The target is the probable chemoreceptor glutamine deamidase CheD from Ectothiorhodospira: MNQDDAVQDIFLGPGDVRIGDANIRLRTVLGSCVSVTLWHPVKKIGGMCHYVIASSLVYRQDQETRFADQAIKVLIESMQKAGCPHNELEAKLFGGGCMFVDERTGQCREGTRVYTENVIKGKALLAQYGLSLKAEHSGGAGHRQLVFDIRTGDVWLKHLPLPEAAQVPVMEKNP

The starting design is a 66-residue minibinder: EPDFDSDDEQAIFFLIFYYYMMKELFDILKGKLSEEQKEKLEKILEIMMEEDKNHPWSRVSSDSSQ

Co-folded model of the target and the binder:
């Protein structure tokens, strides 16, 4: 099997955690959710998570990988089981986009701070494991598409704003 | 700049994102969308897919210096 002919795309939805080798690209799309990538530059092993919720204060199911702490824990443990200790990993963080815009100002509504909390929590958790970010692309209005190319360690990104039609009354508040 | 997908593959991956985003919205709304609302969402999806086709990928490498 030739590696160039067998590159595999694997899509991660909310709560998914995956690792792979140099024949794999891990893909996801993010609105307010956050993805963290970990990459071992020597072994060419990488992983990604996609979490939805920053805080576990309201929810106490400890193995739910839609929570940031569980997602990052499982991701780091999966990399370690693959022979990639956390001190040899490069970490990146993406997402936390604003999906709802203040109609008057055209800016993100700070009253729904879940997006900011997702980014802040992810960074705090990575720091607790001794991981510093090599790159970050977070916040702002709109959504992101990611392709994590494990062969190179690069994350390829599209950051697109919501169309004006999506920012106006198609999203009714009181159905 | 890499060519990750054919036009059809890009559409499929974008529809997967749109499905998850809309599913969360449906859960928040606790309800059904009218046929008029569904048509508006389909038009929004078409606009987003067209913008996606023309938007280039940006590379985010290891190292803050880029």
């Amino acid at each position: 099997m030739n590696q160039d002919d067998a590159v595999q795309d694997i899509f991660l939805g909310p709560g998914d955690v995956r690792i792979g080798d140099a024949n794999i690209r891990l893909r996801t799309v993010l609105g307010s959710c956050v993805s963290v990538t970990l990459w071992h530059p020597v072994k060419k092993i990488g992983g990604m998570c996609h979490y939805v919720i920053a805080s576990s204060l309201v929810y106490r199911q400890d193995q739910e990988t839609r929570f940031a702490d569980q997602a990052i824990k499982v991701l780091i443990e999966s990399m370690q089981k693959a022979g990639c200790p956390h001190n040899e990993l490069e970490a990146k963080l993406f997402g936390g986009g604003c999906m709802f815009v203040d109609e008057r100002t055209g800016q993100c509504r700070e009253g729904t701070r879940v997006y900011t909390e997702n980014v802040i929590k992810g960074k705090a958790l990575l720091a607790q494991y001794g991981l510093s970010l090599k790159a970050e692309h977070s916040g702002g209005a709109g959504h992101r598409q990611l392709v994590f190319d494990i062969r190179t360690g690069d994350v390829w990104l599209k950051h697109l704003p919501l169309p004006e039609a999506a920012q106006v009354p198609v999203m009714e508040k009181n159905p | 700049e890499p060519d990750f997908d054919s036009d059809d593959e890009q559409a499929i991956f974008f529809l997967i994102f749109y499905y998850y985003m809309m599913k969360e919205l449906f859960d928040i709304l606790k309800g059904k969308l009218s046929e008029e609302q569904k048509e508006k969402l389909e038009k929004i999806l078409e606009i987003m897919m067209e913008e996606d086709k023309n938007h280039p990928w940006s590379r985010v490498s290891s190292d803050s210096s880029q």

The site spans a target sheet, including Phe11, Arg25 to Val29, Gln145 to Val147 and Asp154 to Lys158, and nearby loops bearing Pro14, Met99 and Phe100. The binder meets it with two helices, flanking loops and a short strand. Every structure and effect reported here is computed, not measured, and rests on a model's assessment of the interface.

Step 1 swaps binder Phe14 to Leu and Val60 to Pro, and predicted binding is reduced. Phe14, in the first helix, only grazes target Gln145. Val60, in the strand, packs against target Phe94, Val155 and Leu157 and makes backbone hydrogen bonds to Lys92 and Val155. The variant has no reliable pose. Proline lacks the amide hydrogen used in strand pairing, making it the likelier cause.

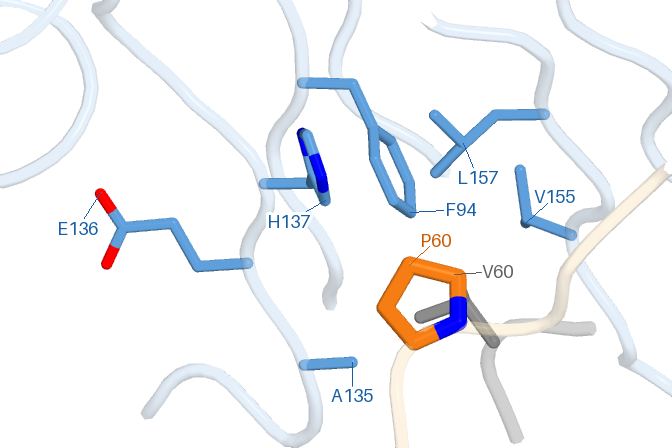
Binder Val60 to Pro near target Phe94, Val155 and Leu157, with the old side chain gray, the new one orange and target residues blue. The close-ups each come from a single predicted structure, whose polar contacts are dashed; the text counts only contacts that most of the models share.

Step 2 changes Glu51 to Gln in the binder's second helix and leaves predicted binding essentially unchanged. Both side chains merely brush target Leu160 and Pro161, with glutamine also near Pro163, so the charge appears dispensable. The starting design remains the running best.

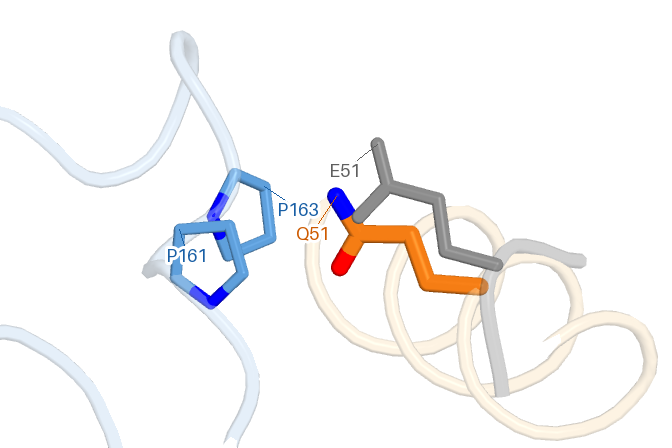
Binder Glu51 to Gln beside target Pro161 and Pro163.

Step 3 combines binder Glu9 to Ala with Gln37 to His and comes out ahead in the prediction. In the first helix, Ala9 lightly touches target Phe11 and Arg27, whereas glutamate had no stable partner. Position 37, in the second helix, has none before or after. Binder Ile12 gains packing on target Phe11, and binder Asp5 a salt bridge to target Lys158. A small side chain may let the helix settle closer, though neither swap is isolated. Both are carried forward.

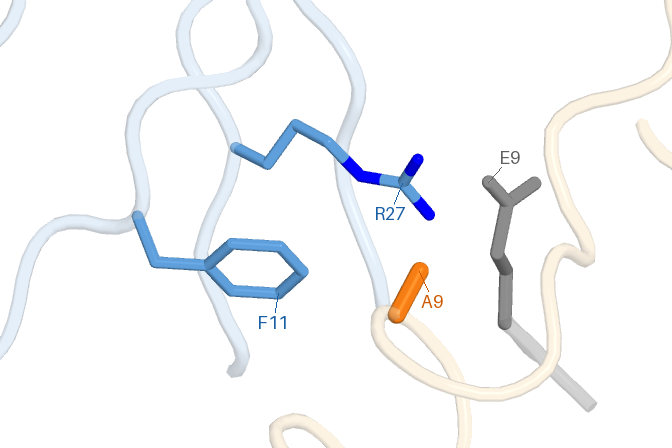
Binder Glu9 to Ala beside target Phe11 and Arg27.

In step 4, binder Ile47 to Phe and His55 to Tyr score about level with the running best and are not kept. Either residue at helical position 47 packs on target Pro163. In the following loop, Tyr55 retains target Leu160 and gains Pro161, but loses histidine's packing and backbone hydrogen bond with Lys158.

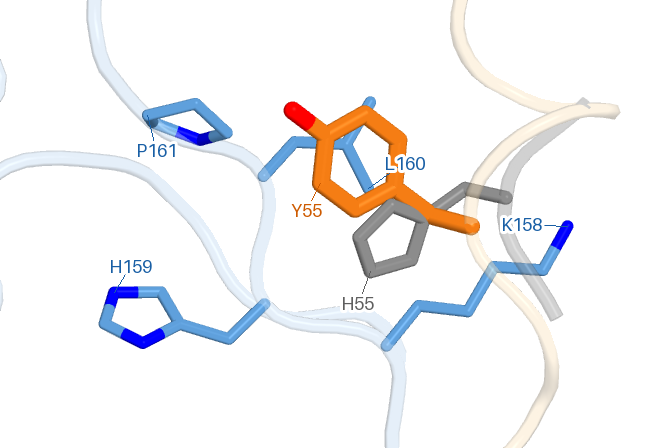
Binder His55 to Tyr near target Lys158, Leu160 and Pro161.

Step 5, binder Ile47 to Leu with Arg59 to Trp, is expected to hurt. Ile47 rests on target Pro163, while Arg59, in the strand, lies against target Trp156 and forms a salt bridge with Asp154. The variant cannot be placed with confidence. Since position 47 accepted phenylalanine, the loss of arginine's charge is the more plausible explanation.

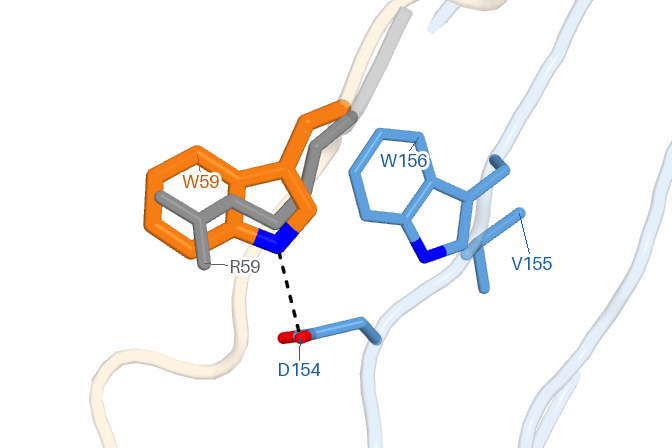
Binder Arg59 to Trp near target Asp154 and Trp156.

The single swap in step 6, binder Trp57 to Tyr, is predicted to impair binding severely. From the loop before the strand, tryptophan covers target Gln145, Leu146, Val147, Trp156, Leu157 and Lys158. With tyrosine, no dependable pose emerges. The smaller, more polar ring probably cannot fill this broad surface across two target strands.

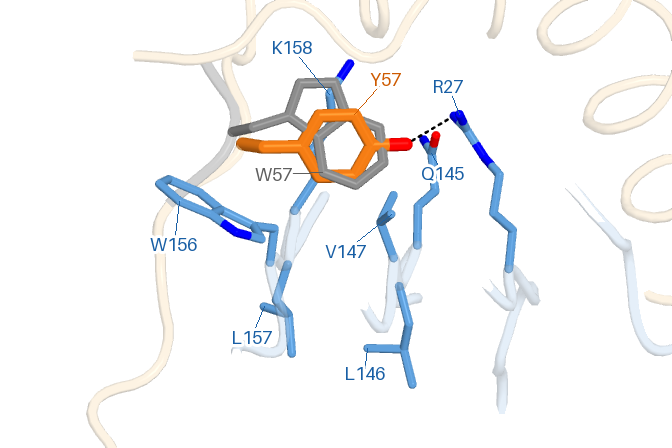
Binder Trp57 to Tyr among target Gln145, Val147, Trp156 and Lys158.

Step 7 pairs binder Phe4 to Ile with Asp52 to Lys and is far inferior by the score. Phe4, in the N-terminal loop, packs on target Arg25, Val147 and Trp156. Asp52, in the second helix, hydrogen-bonds to target Gln145 and forms a salt bridge with Lys158. The variant's placement is uncertain, and either the missing ring or a positive charge facing Lys158 could be responsible.

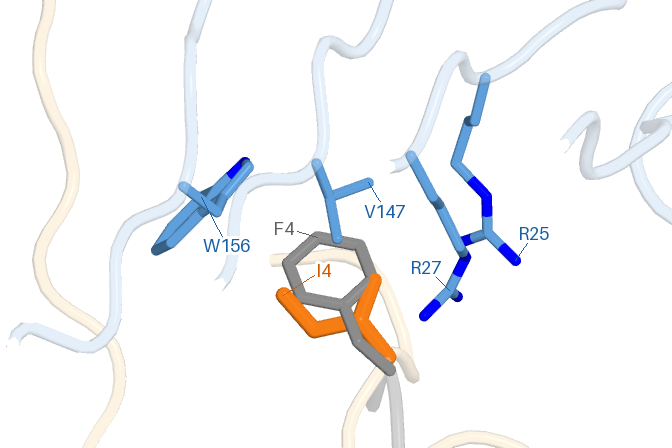
Binder Phe4 to Ile near target Arg25, Val147 and Trp156.

With binder Pro2 to Asn in step 8, predicted binding hardly moves. Proline's packing on target Trp156 disappears without replacement, suggesting that this terminal contact contributes little. The swap is not retained.

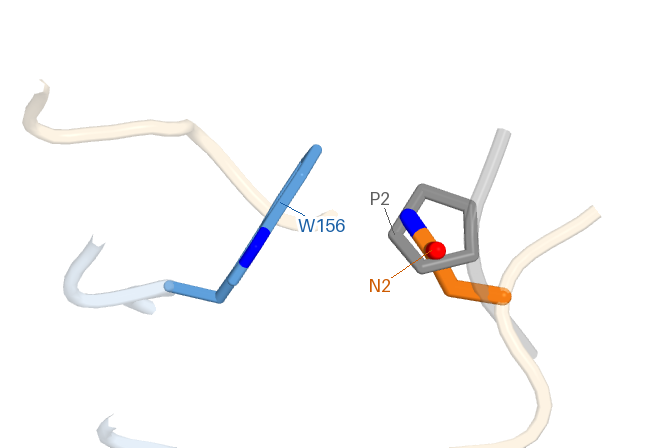
Binder Pro2 to Asn beside target Trp156.

Step 9 introduces binder Trp57 to Gln and Ser58 to Ile, and falls far behind in the prediction. Glutamine removes the large ring lying across target Val147 and Trp156, and the model finds no convincing pose. Ser58 pairs with target Leu157 through its backbone, which isoleucine could also do. Given step 6, losing tryptophan is probably sufficient.

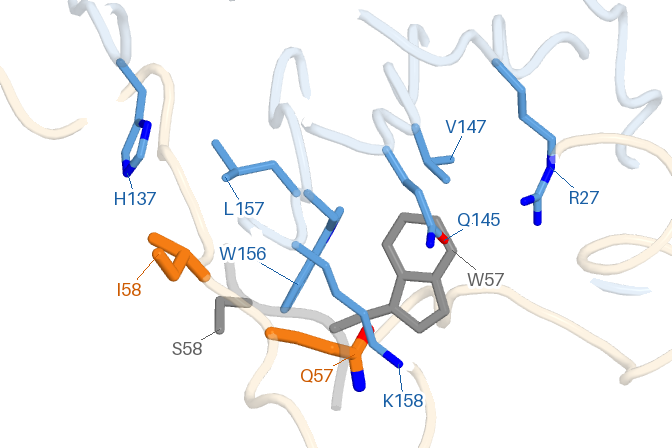
Binder Trp57 to Gln and Ser58 to Ile near target Val147, Trp156 and Leu157.

In step 10, binder Tyr20 to Gln and Ile44 to Arg improve predicted binding. In the first helix, Tyr20 packs on target Pro14, Val29 and His50 and hydrogen-bonds to His50. Glutamine keeps Pro14 and bonds to the Val29 backbone instead. In the second helix, Ile44 touches target Ala165 and Ala166, whereas arginine packs on Pro163 and Ala166 and bonds to the Met99 backbone. Both long polar side chains thus find exposed backbone, which may explain their joint benefit. The pair enters the running best.

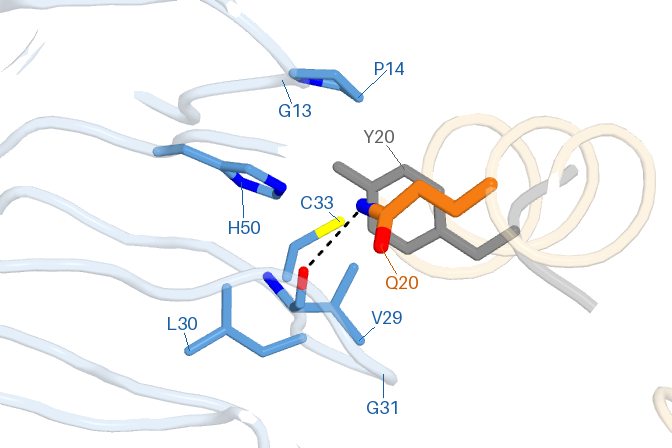
Binder Tyr20 to Gln near target Pro14, Val29 and His50.

Step 11, binder Phe17 to Gln with Arg59 to Trp, is expected to hurt greatly and yields no trustworthy pose. Phe17 sits in the first helix against target Val29, Met99 and His143, a largely nonpolar patch that probably suits glutamine poorly. The salt bridge from position 59 to target Asp154 is also removed, as in step 5, so the loss cannot be assigned to Phe17 alone.

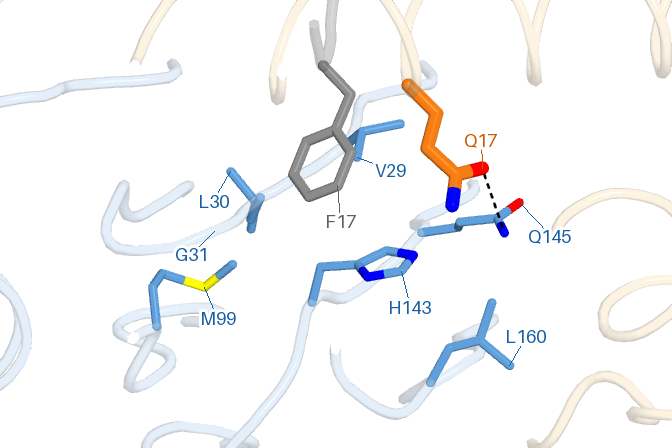
Binder Phe17 to Gln near target Val29, Met99 and His143.

Binder Glu24 to Leu and Pro56 to Ala, in step 12, are inferior by the score. Glu24, in the first helix, hydrogen-bonds to target Ser32 and packs on Met99 and Phe100; leucine keeps only Phe100. Loop position 56 skims target Leu157 and Lys158 with either residue. The lost hydrogen bond may matter, as may greater flexibility just before binder Trp57.

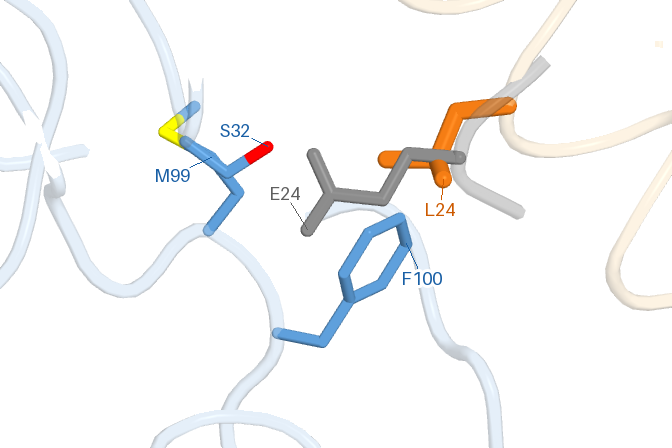
Binder Glu24 to Leu near target Ser32, Met99 and Phe100.

Step 13 swaps binder His55 to Thr, with no clear effect on predicted binding, and is not adopted. Threonine preserves the backbone hydrogen bond to target Lys158 and the packing on Lys158 and Leu160. As in step 4, this loop position seems tolerant.

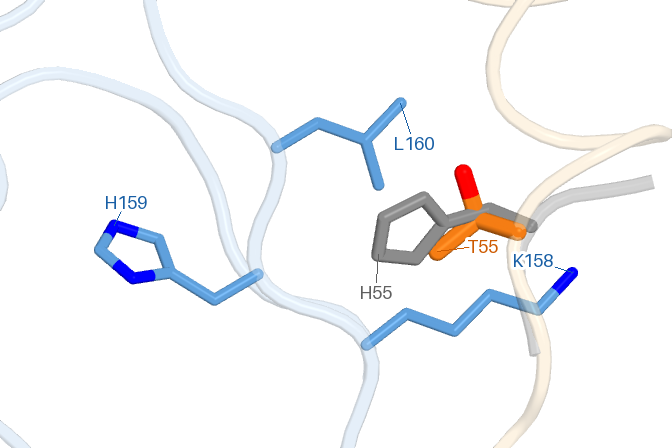
Binder His55 to Thr beside target Lys158 and Leu160.

Step 14, binder Phe13 to Ile, is superior by the score. Both side chains reach from the first helix to target Val29 and Gln145, but isoleucine trades His143 for Phe11 and Thr28. Binder Ala9 and Tyr19 gain packing on target Phe11 and Pro14, respectively, and binder Gln20 adds a bond to the target Gly31 backbone, although some contacts with the target's tail are lost. The compact, branched side chain appears to seat the helix better, and it is carried forward.

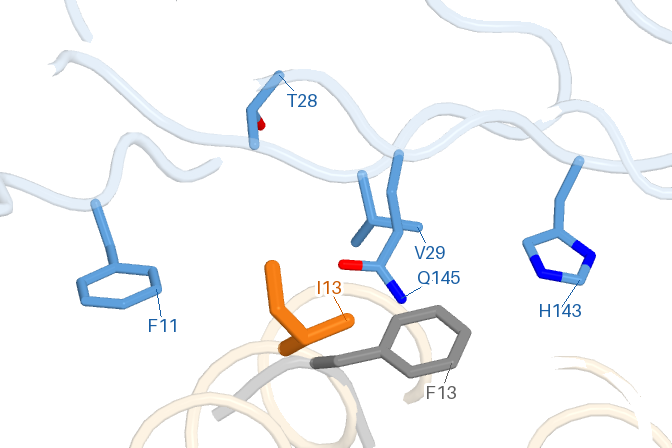
Binder Phe13 to Ile among target Phe11, Thr28, Val29 and Gln145.

Predicted binding is about the same after step 15, binder Ser58 to Arg. Backbone pairing with target Leu157 persists, and a new hydrogen bond to His137 brings no evident gain. Serine stays.

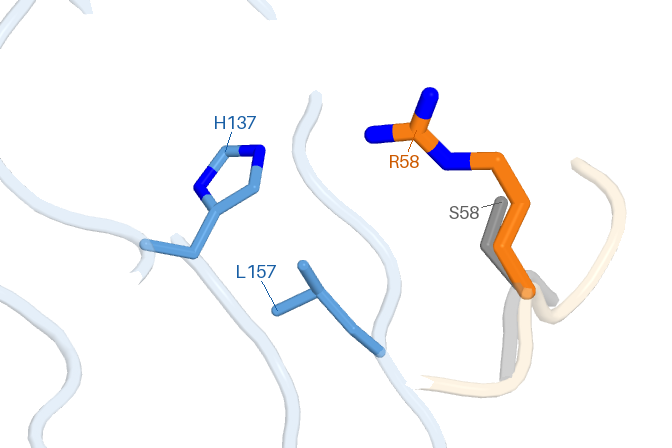
Binder Ser58 to Arg beside target His137 and Leu157.

Step 16 joins binder Met48 to Tyr with Ser58 to Arg and ties approximately with the running best in the prediction. Met48, in the second helix, has only glancing contacts, while tyrosine packs on target Met99, His143, Leu162 and Pro163. Arg58 again pairs with target Leu157. The contacts do not explain why the added packing brings no benefit, and neither swap is kept.

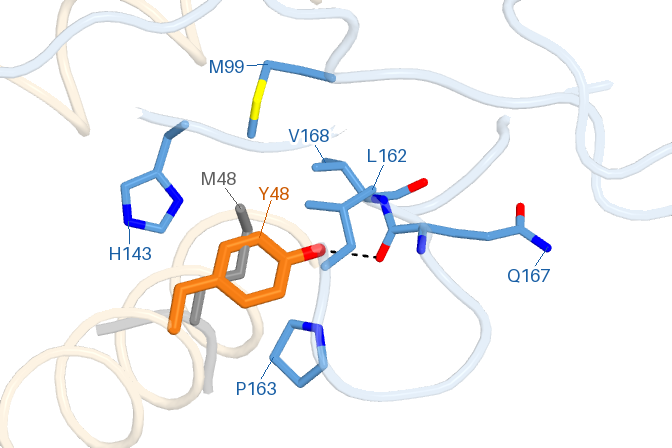
Binder Met48 to Tyr near target Met99, His143, Leu162 and Pro163.

The overall best is the step 14 design, carrying Glu9 to Ala, Phe13 to Ile, Tyr20 to Gln, Gln37 to His and Ile44 to Arg. Its interface is confidently modelled, and its predicted binding is far better than that of the start.

Its sequence is: EPDFDSDDAQAIIFLIFYYQMMKELFDILKGKLSEEHKEKLEKRLEIMMEEDKNHPWSRVSSDSSQ

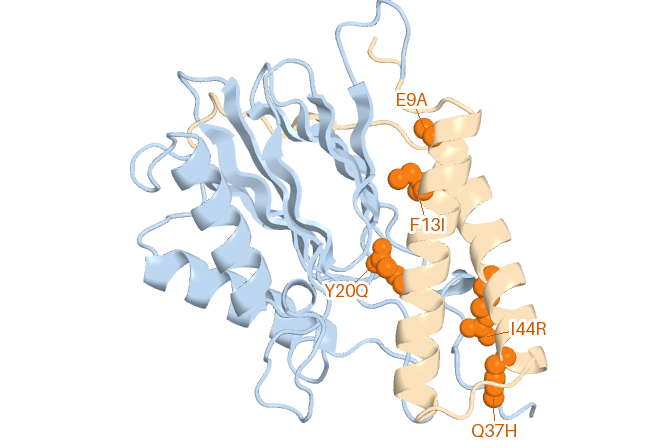
The final complex, with the target pale blue, the binder pale orange and side chains that differ from the start as orange spheres.

Against this target, the predictions favor tryptophan at binder position 57 and an intact strand, with Val60 paired to target Val155 and Arg59 facing target Asp154. Along the first helix, they favor a compact hydrophobic side chain at 13 and, from paired swaps, a small one at 9, an aromatic at 17 and hydrogen-bonding ones at 20 and 24. Paired swaps also support an aromatic at 4, a long polar side chain at 44 and an acid at 52 facing target Lys158. Binder positions 2, 48, 51, 55 and 58 appear more permissive. The clearest change to avoid is shrinking Trp57; proline in the strand, lost salt bridges and polar replacement of Phe17 are also suspect.